# Substitutions in a minibinder against a DUF1573 protein

The target is a DUF1573 domain-containing protein from a Flavobacteriaceae bacterium.

Target sequence: MKNVVCLLMLFTGSLLIAQEKNTDISGVFEFETETIDYGKILQNEDGYREFKFKNIGNAPITISNIKSSCGCSVAEKPSKPIMPGENGSIRVKYDTYRLGGFSKTFMIRSDAQDNLKKVRIKGNVVSSAIAQN

Starting binder: PHYRPRIPLSRRQRRLFRRFQRKFVRRGGSRRLFRRVMRRLERLVESGEYDDPILEFLVNDDDLFNDFVDDVAQ

Predicted structure:
């Protein structure tokens, strides 16, 4: 005598797999890099950098704000939602008047799957006087 | 080291401040650095720049925590 119950369990499992494509509605960030290293730069050199990303999800991403680990760095967010499949960017500025090594974290608040997304910058600002010697 | 906030904090904020303090103690640092770090944290909470979700992320994320402390230390 063969047990038919095992065959029914296999069919049920197959049905669950077939329903996956319609269960998640969210934006998803795919960043080119989550850390930008400025390297060694001179004081007052250009402090702007871009975190480029794509929305690889199936819903728009709206970024509500971006906070940094300190007030010495700022971020410019997109004003419009980033549609599924669309590219976007976040422009950050470090105050390159401040000498020395730095590391700063930005927290990107959004309606994406990861509601608080972390990106980081680092580098080392050196004096023009030191560079002349 | 013990820090007593100068502003009223919610129950959640008081819990997060205590967790931050314990994390600082485990990291180590001078009493002067501790007071400077806690005063800056309090000012950011008072201004509304750090709401409860951001404050919780700061406490839980090592990179953000260390960046915050290091920025105060310069």
């Amino acid at each position: 005598m063969k047990n038919v119950v095992c065959l029914l369990m296999l069919f049920t499992g197959s049905l669950l797999i077939a329903q996956e494509k319609n269960t998640d509605i969210s934006g998803v960030f795919e960043f080119e890099t989550e850390t930008i290293d400025y390297g060694k730069i001179l004081q007052n050199e250009d402090g702007y950098r871009e975190f480029k990303f794509k929305n690889i999800g199936n819903a728009p991403i709206t970024i509500s704000n971006i906070k940094s680990s300190c007030g010495c760095s700022v971020a410019e967010k997109p004003s419009k939602p980033i549609m599924p499949g669309e590219n976007g960017s976040i422009r950050v500025k470090y105050d390159t008047y401040r000498l020395g090594g730095f590391s700063k974290t930005f927290m990107i608040r959004s309606d994406a799957q990861d509601n608080l997304k972390k990106v980081r910058i680092k580098g080392n600002v050196v004096s023009s006087a030191i560079a002349q010697n | 080291p013990h820090y007593r906030p100068r502003i009223p904090l919610s129950r959640r904020q008081r819990r997060l401040f205590r967790r931050f303090q314990r994390k600082f103690v485990r990291r180590g640092g001078s009493r002067r650095l501790f007071r400077r770090v806690m005063r800056r944290l309090e000012r950011l909470v008072e201004s509304g720049e750090y709401d409860d979700p951001i404050l919780e992320f700061l406490v839980n994320d090592d990179d953000l925590f260390n960046d915050f402390v290091d920025d105060v230390a310069q």

Every structure and effect described here is predicted by computation, and none has been measured.

## Round 1: L64F

Leu64, in the binder's fourth helix, rests against the target's Ser69, Thr105 and Met107. Say we engineer in L64F: does predicted binding rise, fall or hold?

It rises, and L64F is carried forward. Phenylalanine keeps those partners and adds Ser68, probably because its flat ring covers more of the surface.

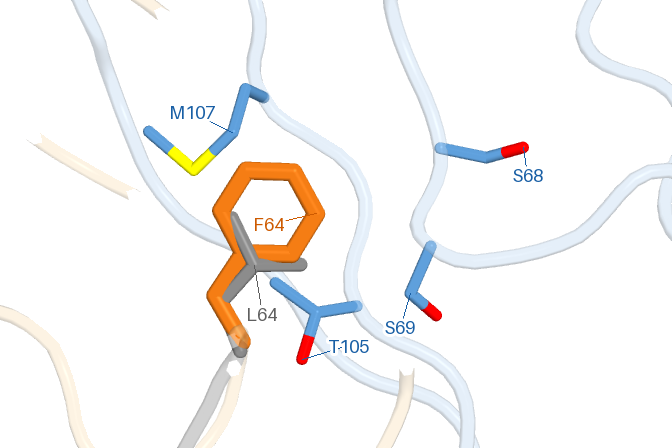
L64F beside Ser68, Ser69, Thr105 and Met107, with the old side chain gray, the new one orange and target residues blue. Each close-up shows one of several predicted models, with close polar atoms joined by dashes; the description keeps to bonds found in a majority of the models.

## Round 2: Y50R

The binder's Tyr50, in a loop, hydrogen-bonds to the backbone of the target's Ser68. Would we expect to regret ordering Y50R?

Probably, since predicted binding worsens. Arginine finds no lasting partner, and although binder Pro53 now meets target Arg109, binder Asp51 loses its salt bridge to that residue. A positive charge may be unwelcome near the target's lysines and arginines.

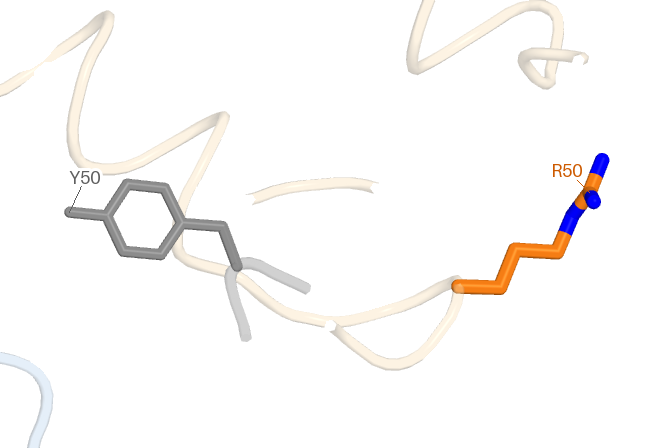
Y50R, with the old binder laid onto the new pose and no target residue close enough to draw.

## Round 3: F68N

Phe68, in the binder's fourth helix, only grazes the target's Ser69. What is the net effect of F68N?

A large predicted loss, with no reliable placement of the binder. So light a contact cannot explain this; perhaps the ring supports the binder's own fold.

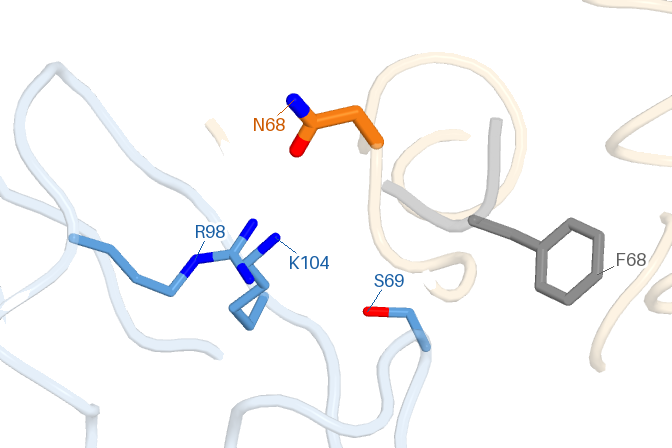
F68N laid onto the earlier design's pose, near target Ser69, Arg98 and Lys104.

## Round 4: F64I

The binder's Phe64 covers target Ser68, Ser69, Thr105 and Met107. Is F64I harmful or helpful to the complex?

Harmful, the prediction says. Isoleucine keeps Thr105 and Met107 and picks up Lys118, but leaves both serines. Like the original leucine, it seems to lack the ring's breadth.

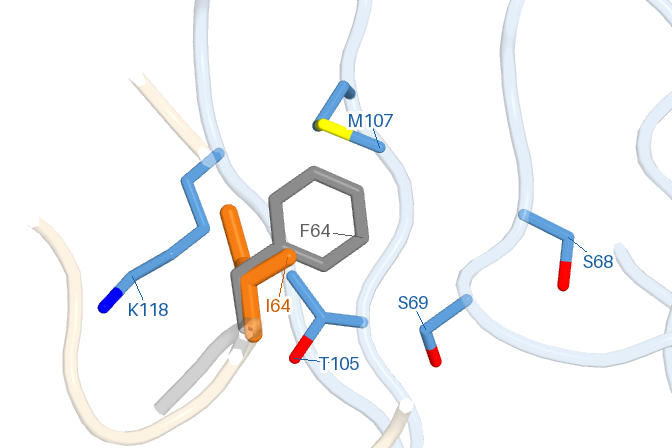
F64I among target Ser68, Ser69, Thr105, Met107 and Lys118.

## Round 5: F57L

Phe57, in the binder's third helix, lies against the target's Met107 and Lys118. Can we order F57L and expect binding to hold up?

No, it is predicted to drop. Leucine trades both partners for Leu116, and binder Phe64 slips off target Ser68. The smaller side chain probably cannot span the same patch.

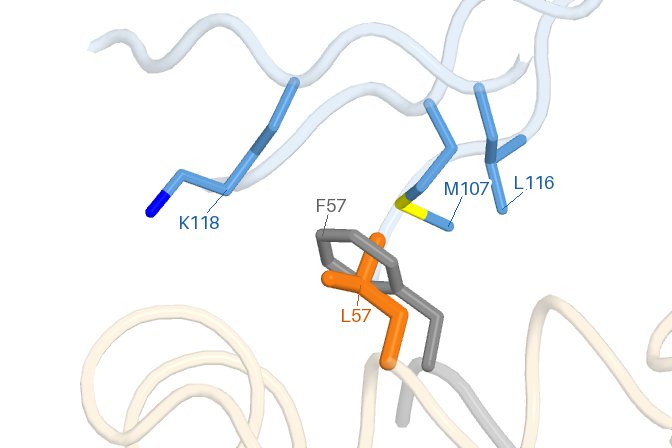
F57L beside target Met107, Leu116 and Lys118.

## Round 6: D67Q

Asp67, in the binder's fourth helix, hydrogen-bonds to the target's Ser103 and Thr105, including the Thr105 backbone. It also leans on Lys104 and forms a salt bridge with Arg120. Say we make D67Q: gain, loss or no real change?

No real change is predicted, so aspartate stays. Glutamine gives up the salt bridge but keeps the Thr105 bonds and bonds to Ser69 and the Ser103 backbone, which may compensate.

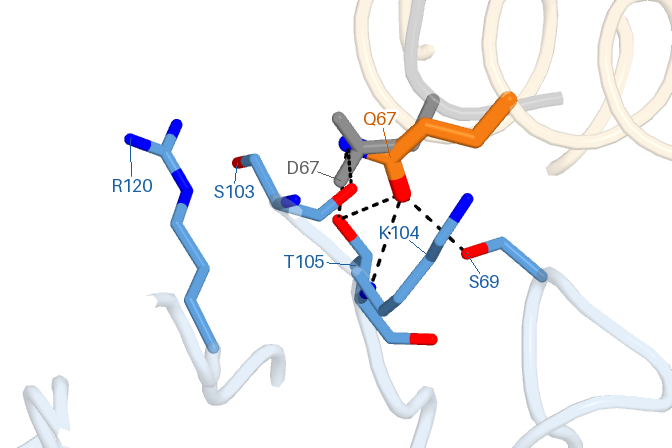
D67Q among target Ser69, Ser103, Lys104, Thr105 and Arg120.

## Round 7: D67L

The binder's Asp67 thus still ties together target Ser103, Thr105 and Arg120. Is D67L an order we would regret?

Very likely: predicted binding falls sharply, and no dependable pose emerges. Leucine's side chain cannot form hydrogen bonds, so it would presumably leave this polar site unsatisfied.

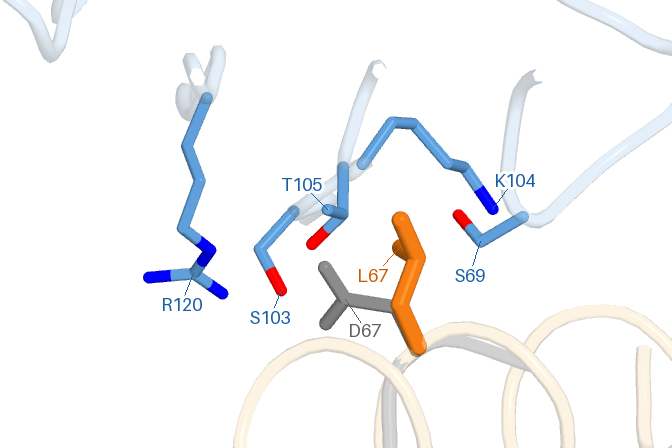
D67L laid onto the earlier design's pose, near target Ser69, Ser103, Lys104, Thr105 and Arg120.

## Round 8: I54K

Ile54, in the binder's third helix, nestles against the target's Lys67 and Arg109. What does I54K do on balance?

It brings a large predicted loss. Lysine touches Lys67 and Met107, while binder Tyr50 and Asp67 lose their bonds to target Ser68 and Ser103, respectively. Repulsion from the positive target residues nearby is a likely cause.

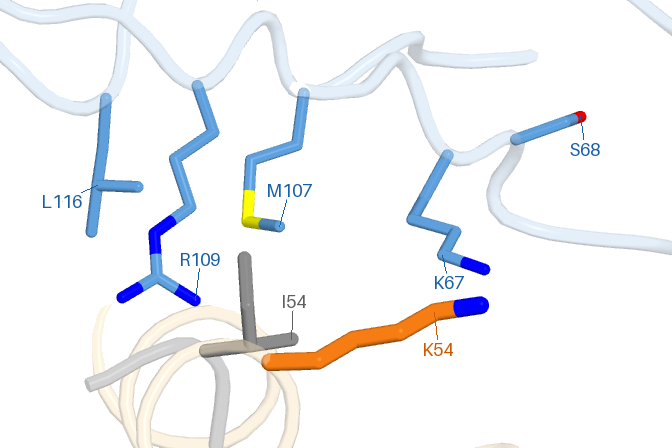
I54K among target Lys67, Ser68, Met107, Arg109 and Leu116.

## Round 9: F57M

Back at the binder's Phe57, the ring sits on target Met107 and Lys118. Does F57M help or harm?

It harms predicted binding. Methionine keeps Lys118 and reaches Leu116 but misses Met107, as leucine did. This suggests that a flexible chain is no replacement for the ring.

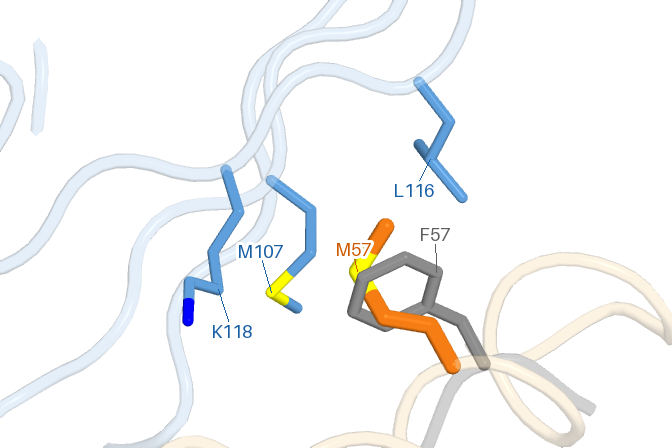
F57M beside target Met107, Leu116 and Lys118.

## Round 10: F68L

The binder's Phe68 makes only glancing contact with target Ser69. Can we order F68L without expecting a loss?

No, predicted binding declines, though less than with asparagine. Leucine also just brushes Ser69, but binder Asp67 shifts from target Ser103 to Ser69, and binder Asp71 loses its salt bridge to target Lys104. Hydrophobic bulk here may help position the helix.

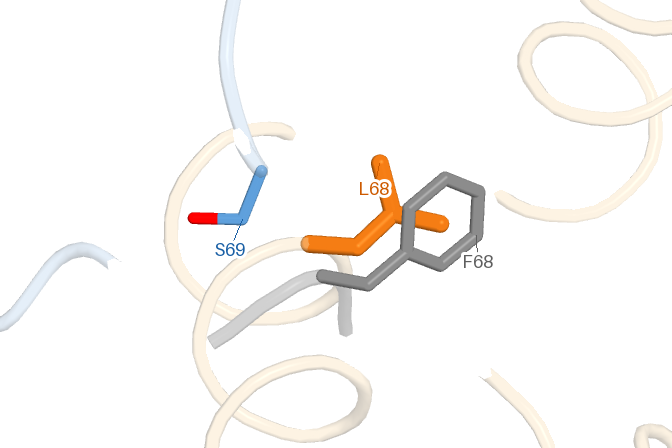
F68L beside target Ser69.

## Round 11: F64W

The binder's Phe64 spans target Ser68, Ser69, Thr105 and Met107. Suppose we install F64W: which way does predicted binding move, if at all?

Down. Tryptophan keeps those partners and adds Lys67 and Phe106, yet binder Tyr50 loses its bond to target Ser68, and binder Asp67 moves from target Ser103 to Ser69. The larger ring may gain surface at the cost of displacing its neighbors.

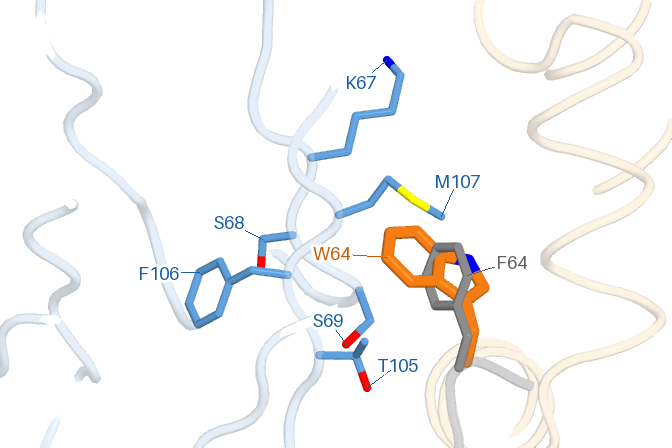
F64W among target Lys67, Ser68, Ser69, Thr105, Phe106 and Met107.

## Round 12: D63W

Asp63, in the binder's fourth helix, forms salt bridges with the target's Lys118 and Arg120. Would we be sorry to have ordered D63W?

Probably, for predicted binding is far worse. Tryptophan rests on Arg120 without either bridge, and binder Tyr50, Phe64 and Asp67 each lose hold of a partner. Lost charge and added bulk may both contribute.

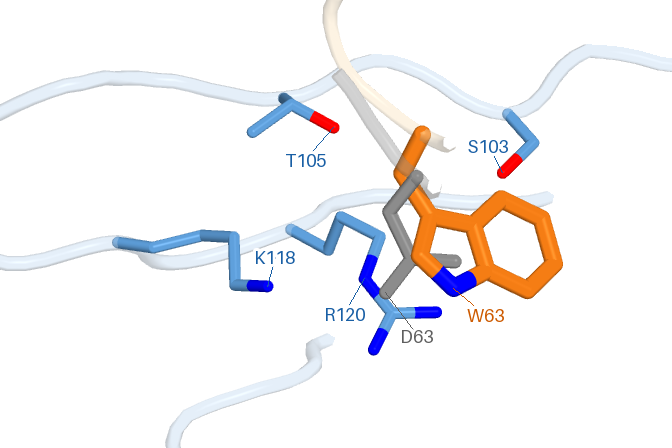
D63W near target Ser103, Thr105, Lys118 and Arg120.

## Round 13: D67N

The binder's Asp67 pairs with target Arg120 and hydrogen-bonds to Ser103 and Thr105. Where does D67N leave us overall?

With a large predicted loss. Asparagine bonds to Thr105 and the Ser103 backbone but forms no salt bridge. Since glutamine is tolerated, charge alone cannot explain this. Glutamine's longer reach and its bond to Ser69 may matter, but the contacts do not settle it.

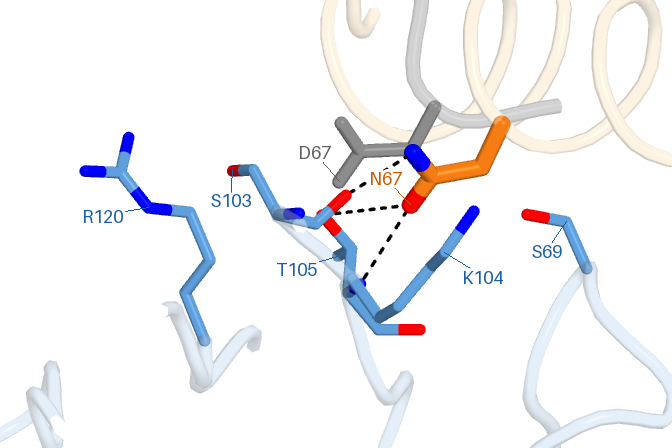
D67N among target Ser69, Ser103, Lys104, Thr105 and Arg120.

## Round 14: P53I

Pro53, in the binder's third helix, scarcely reaches the target's Arg109 and Leu116. Is P53I good or bad for the complex?

Good, by prediction, and it joins L64F in the best design so far. Isoleucine settles against both residues, probably covering Leu116 and the nonpolar stem of Arg109. That apparently outweighs binder Phe64 leaving target Met107 and binder Asp67 loosening from target Ser103.

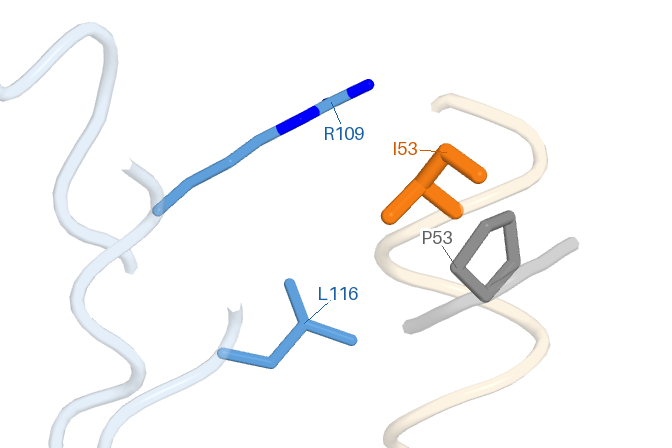
P53I beside target Arg109 and Leu116.

## Round 15: I53F

The binder's new Ile53 sits against target Arg109 and Leu116. Can we order I53F and expect to keep our binding?

No, a drop is predicted. The ring meets the same partners, but binder Phe57 loses target Lys118 while binder Phe64 gains target Lys67. The extra bulk may nudge the binder into a poorer fit.

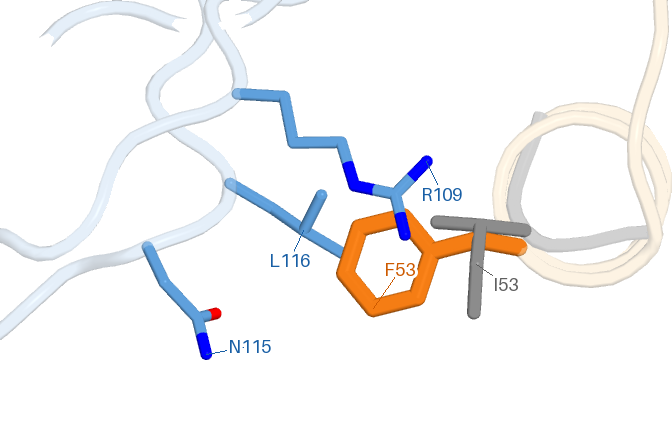
I53F beside target Arg109, Asn115 and Leu116.

## Round 16: D63V

The binder's Asp63 still bridges target Lys118 and Arg120. Say we introduce D63V: is predicted binding stronger, weaker or unchanged?

Weaker. Valine touches Arg120 but forms neither salt bridge, while the other contacts hold. With both a small and a large uncharged replacement losing ground, the negative charge seems to matter.

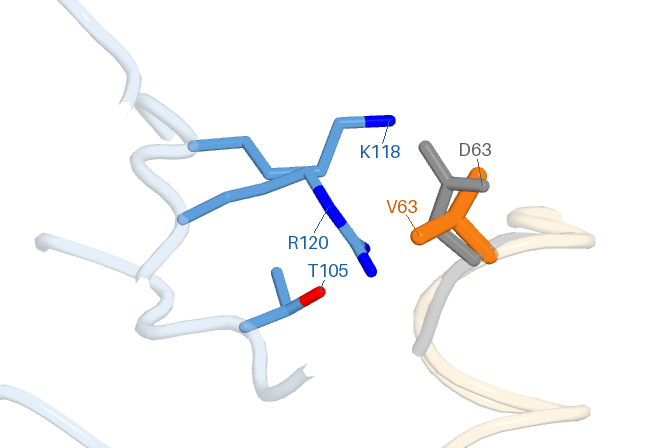
D63V near target Thr105, Lys118 and Arg120.

## Round 17: I54V

In the best design so far, the binder's Ile54 touches target Lys67 and Met107. Is I54V something we would regret ordering?

No, predicted binding improves, and the substitution is kept. Valine retains only Lys67, so the contacts do not explain the gain. A smaller uncharged side chain may simply fit better beside binder Ile53.

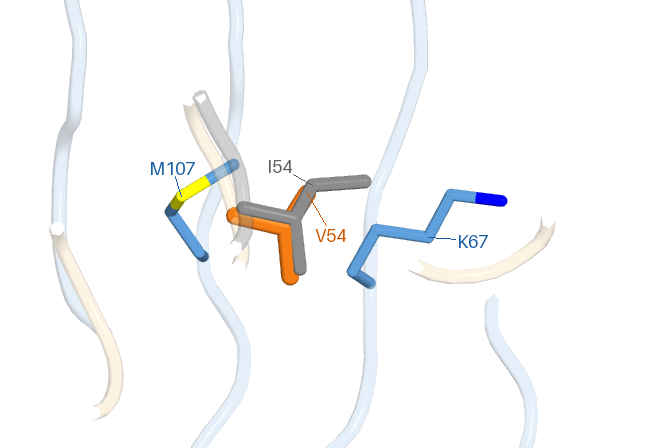
I54V beside target Lys67 and Met107.

## Round 18: D67K

The binder's Asp67 now rests on target Ser103 and Lys104, hydrogen-bonds to Thr105 and pairs with Arg120. What is the net result of D67K?

A large predicted loss, with no trustworthy pose. Reversing the charge beside Lys104 and Arg120 presumably turns attraction into repulsion.

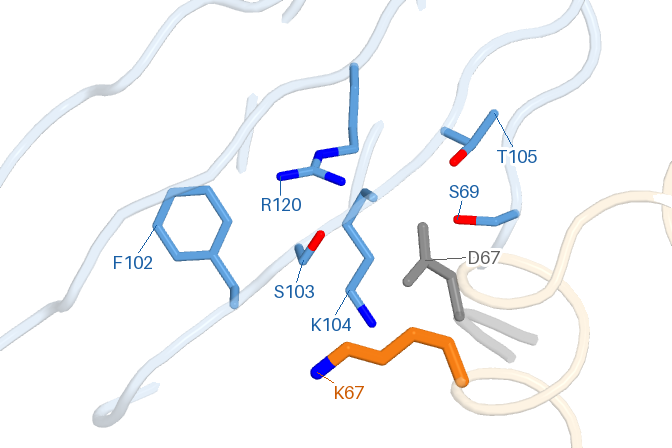
D67K laid onto the earlier design's pose, near target Ser69, Phe102, Ser103, Lys104, Thr105 and Arg120.

## Round 19: I53L

The binder's Ile53 lies across target Arg109 and Leu116. Is I53L helpful or harmful?

Harmful, according to the prediction. Leucine keeps Arg109 but loses Leu116. The two side chains are the same size, so the position of the branch probably decides the fit.

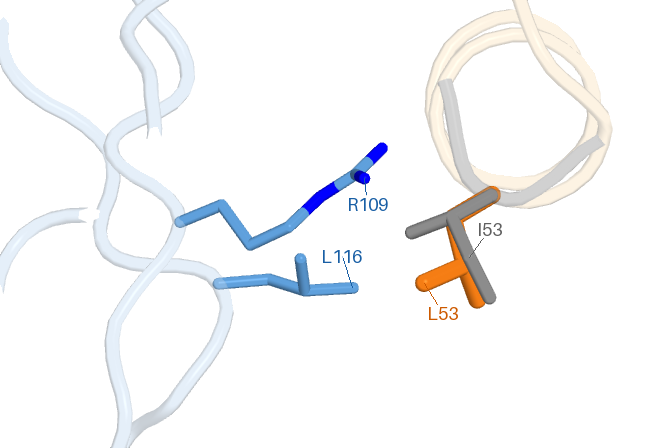
I53L beside target Arg109 and Leu116.

## What the target wants

The best design overall is P53I/I54V/L64F, predicted to bind far better than the start and with a confidently modelled interface.

Final binder: PHYRPRIPLSRRQRRLFRRFQRKFVRRGGSRRLFRRVMRRLERLVESGEYDDIVLEFLVNDDDFFNDFVDDVAQ

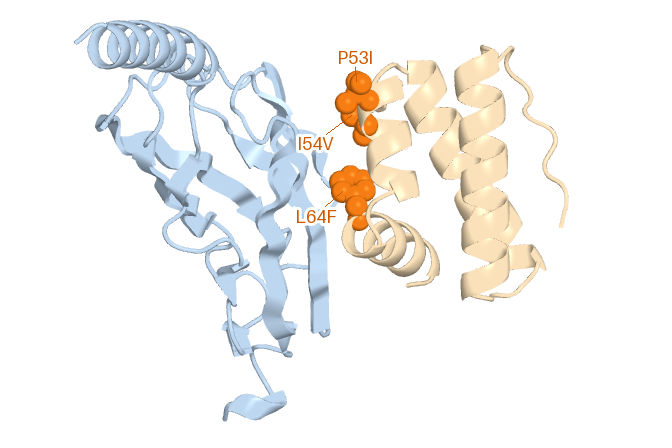
The final complex, with the target pale blue, the binder pale orange and the side chains that differ from the start as orange spheres.

The predictions favor closely fitted hydrophobic side chains over the target's strands. The binder does best with isoleucine at 53 against Arg109 and Leu116, valine at 54 against Lys67, phenylalanine at 57 over Met107, Leu116 and Lys118, and phenylalanine at 64 over Lys67, Ser68, Ser69 and Thr105. They also favor keeping binder Tyr50 for its backbone hydrogen bond, and binder Phe68 despite its slight contact.

Around these, the target's positive charges favor acidic partners: binder Asp63 for Lys118 and Arg120, and binder Asp67 for Arg120 and the Thr105 hydrogen bonds, where glutamine is the only tolerated replacement tried. The binder's Glu49, Asp51, Asp61 and Asp71 also form modelled salt bridges, though they are untested by substitution.

The predictions argue against positive charge at binder positions 50, 54 and 67, hydrophobic replacements at 63 and 67, asparagine at 67, smaller side chains at 57 and 68, and oversized rings at 53 and 64.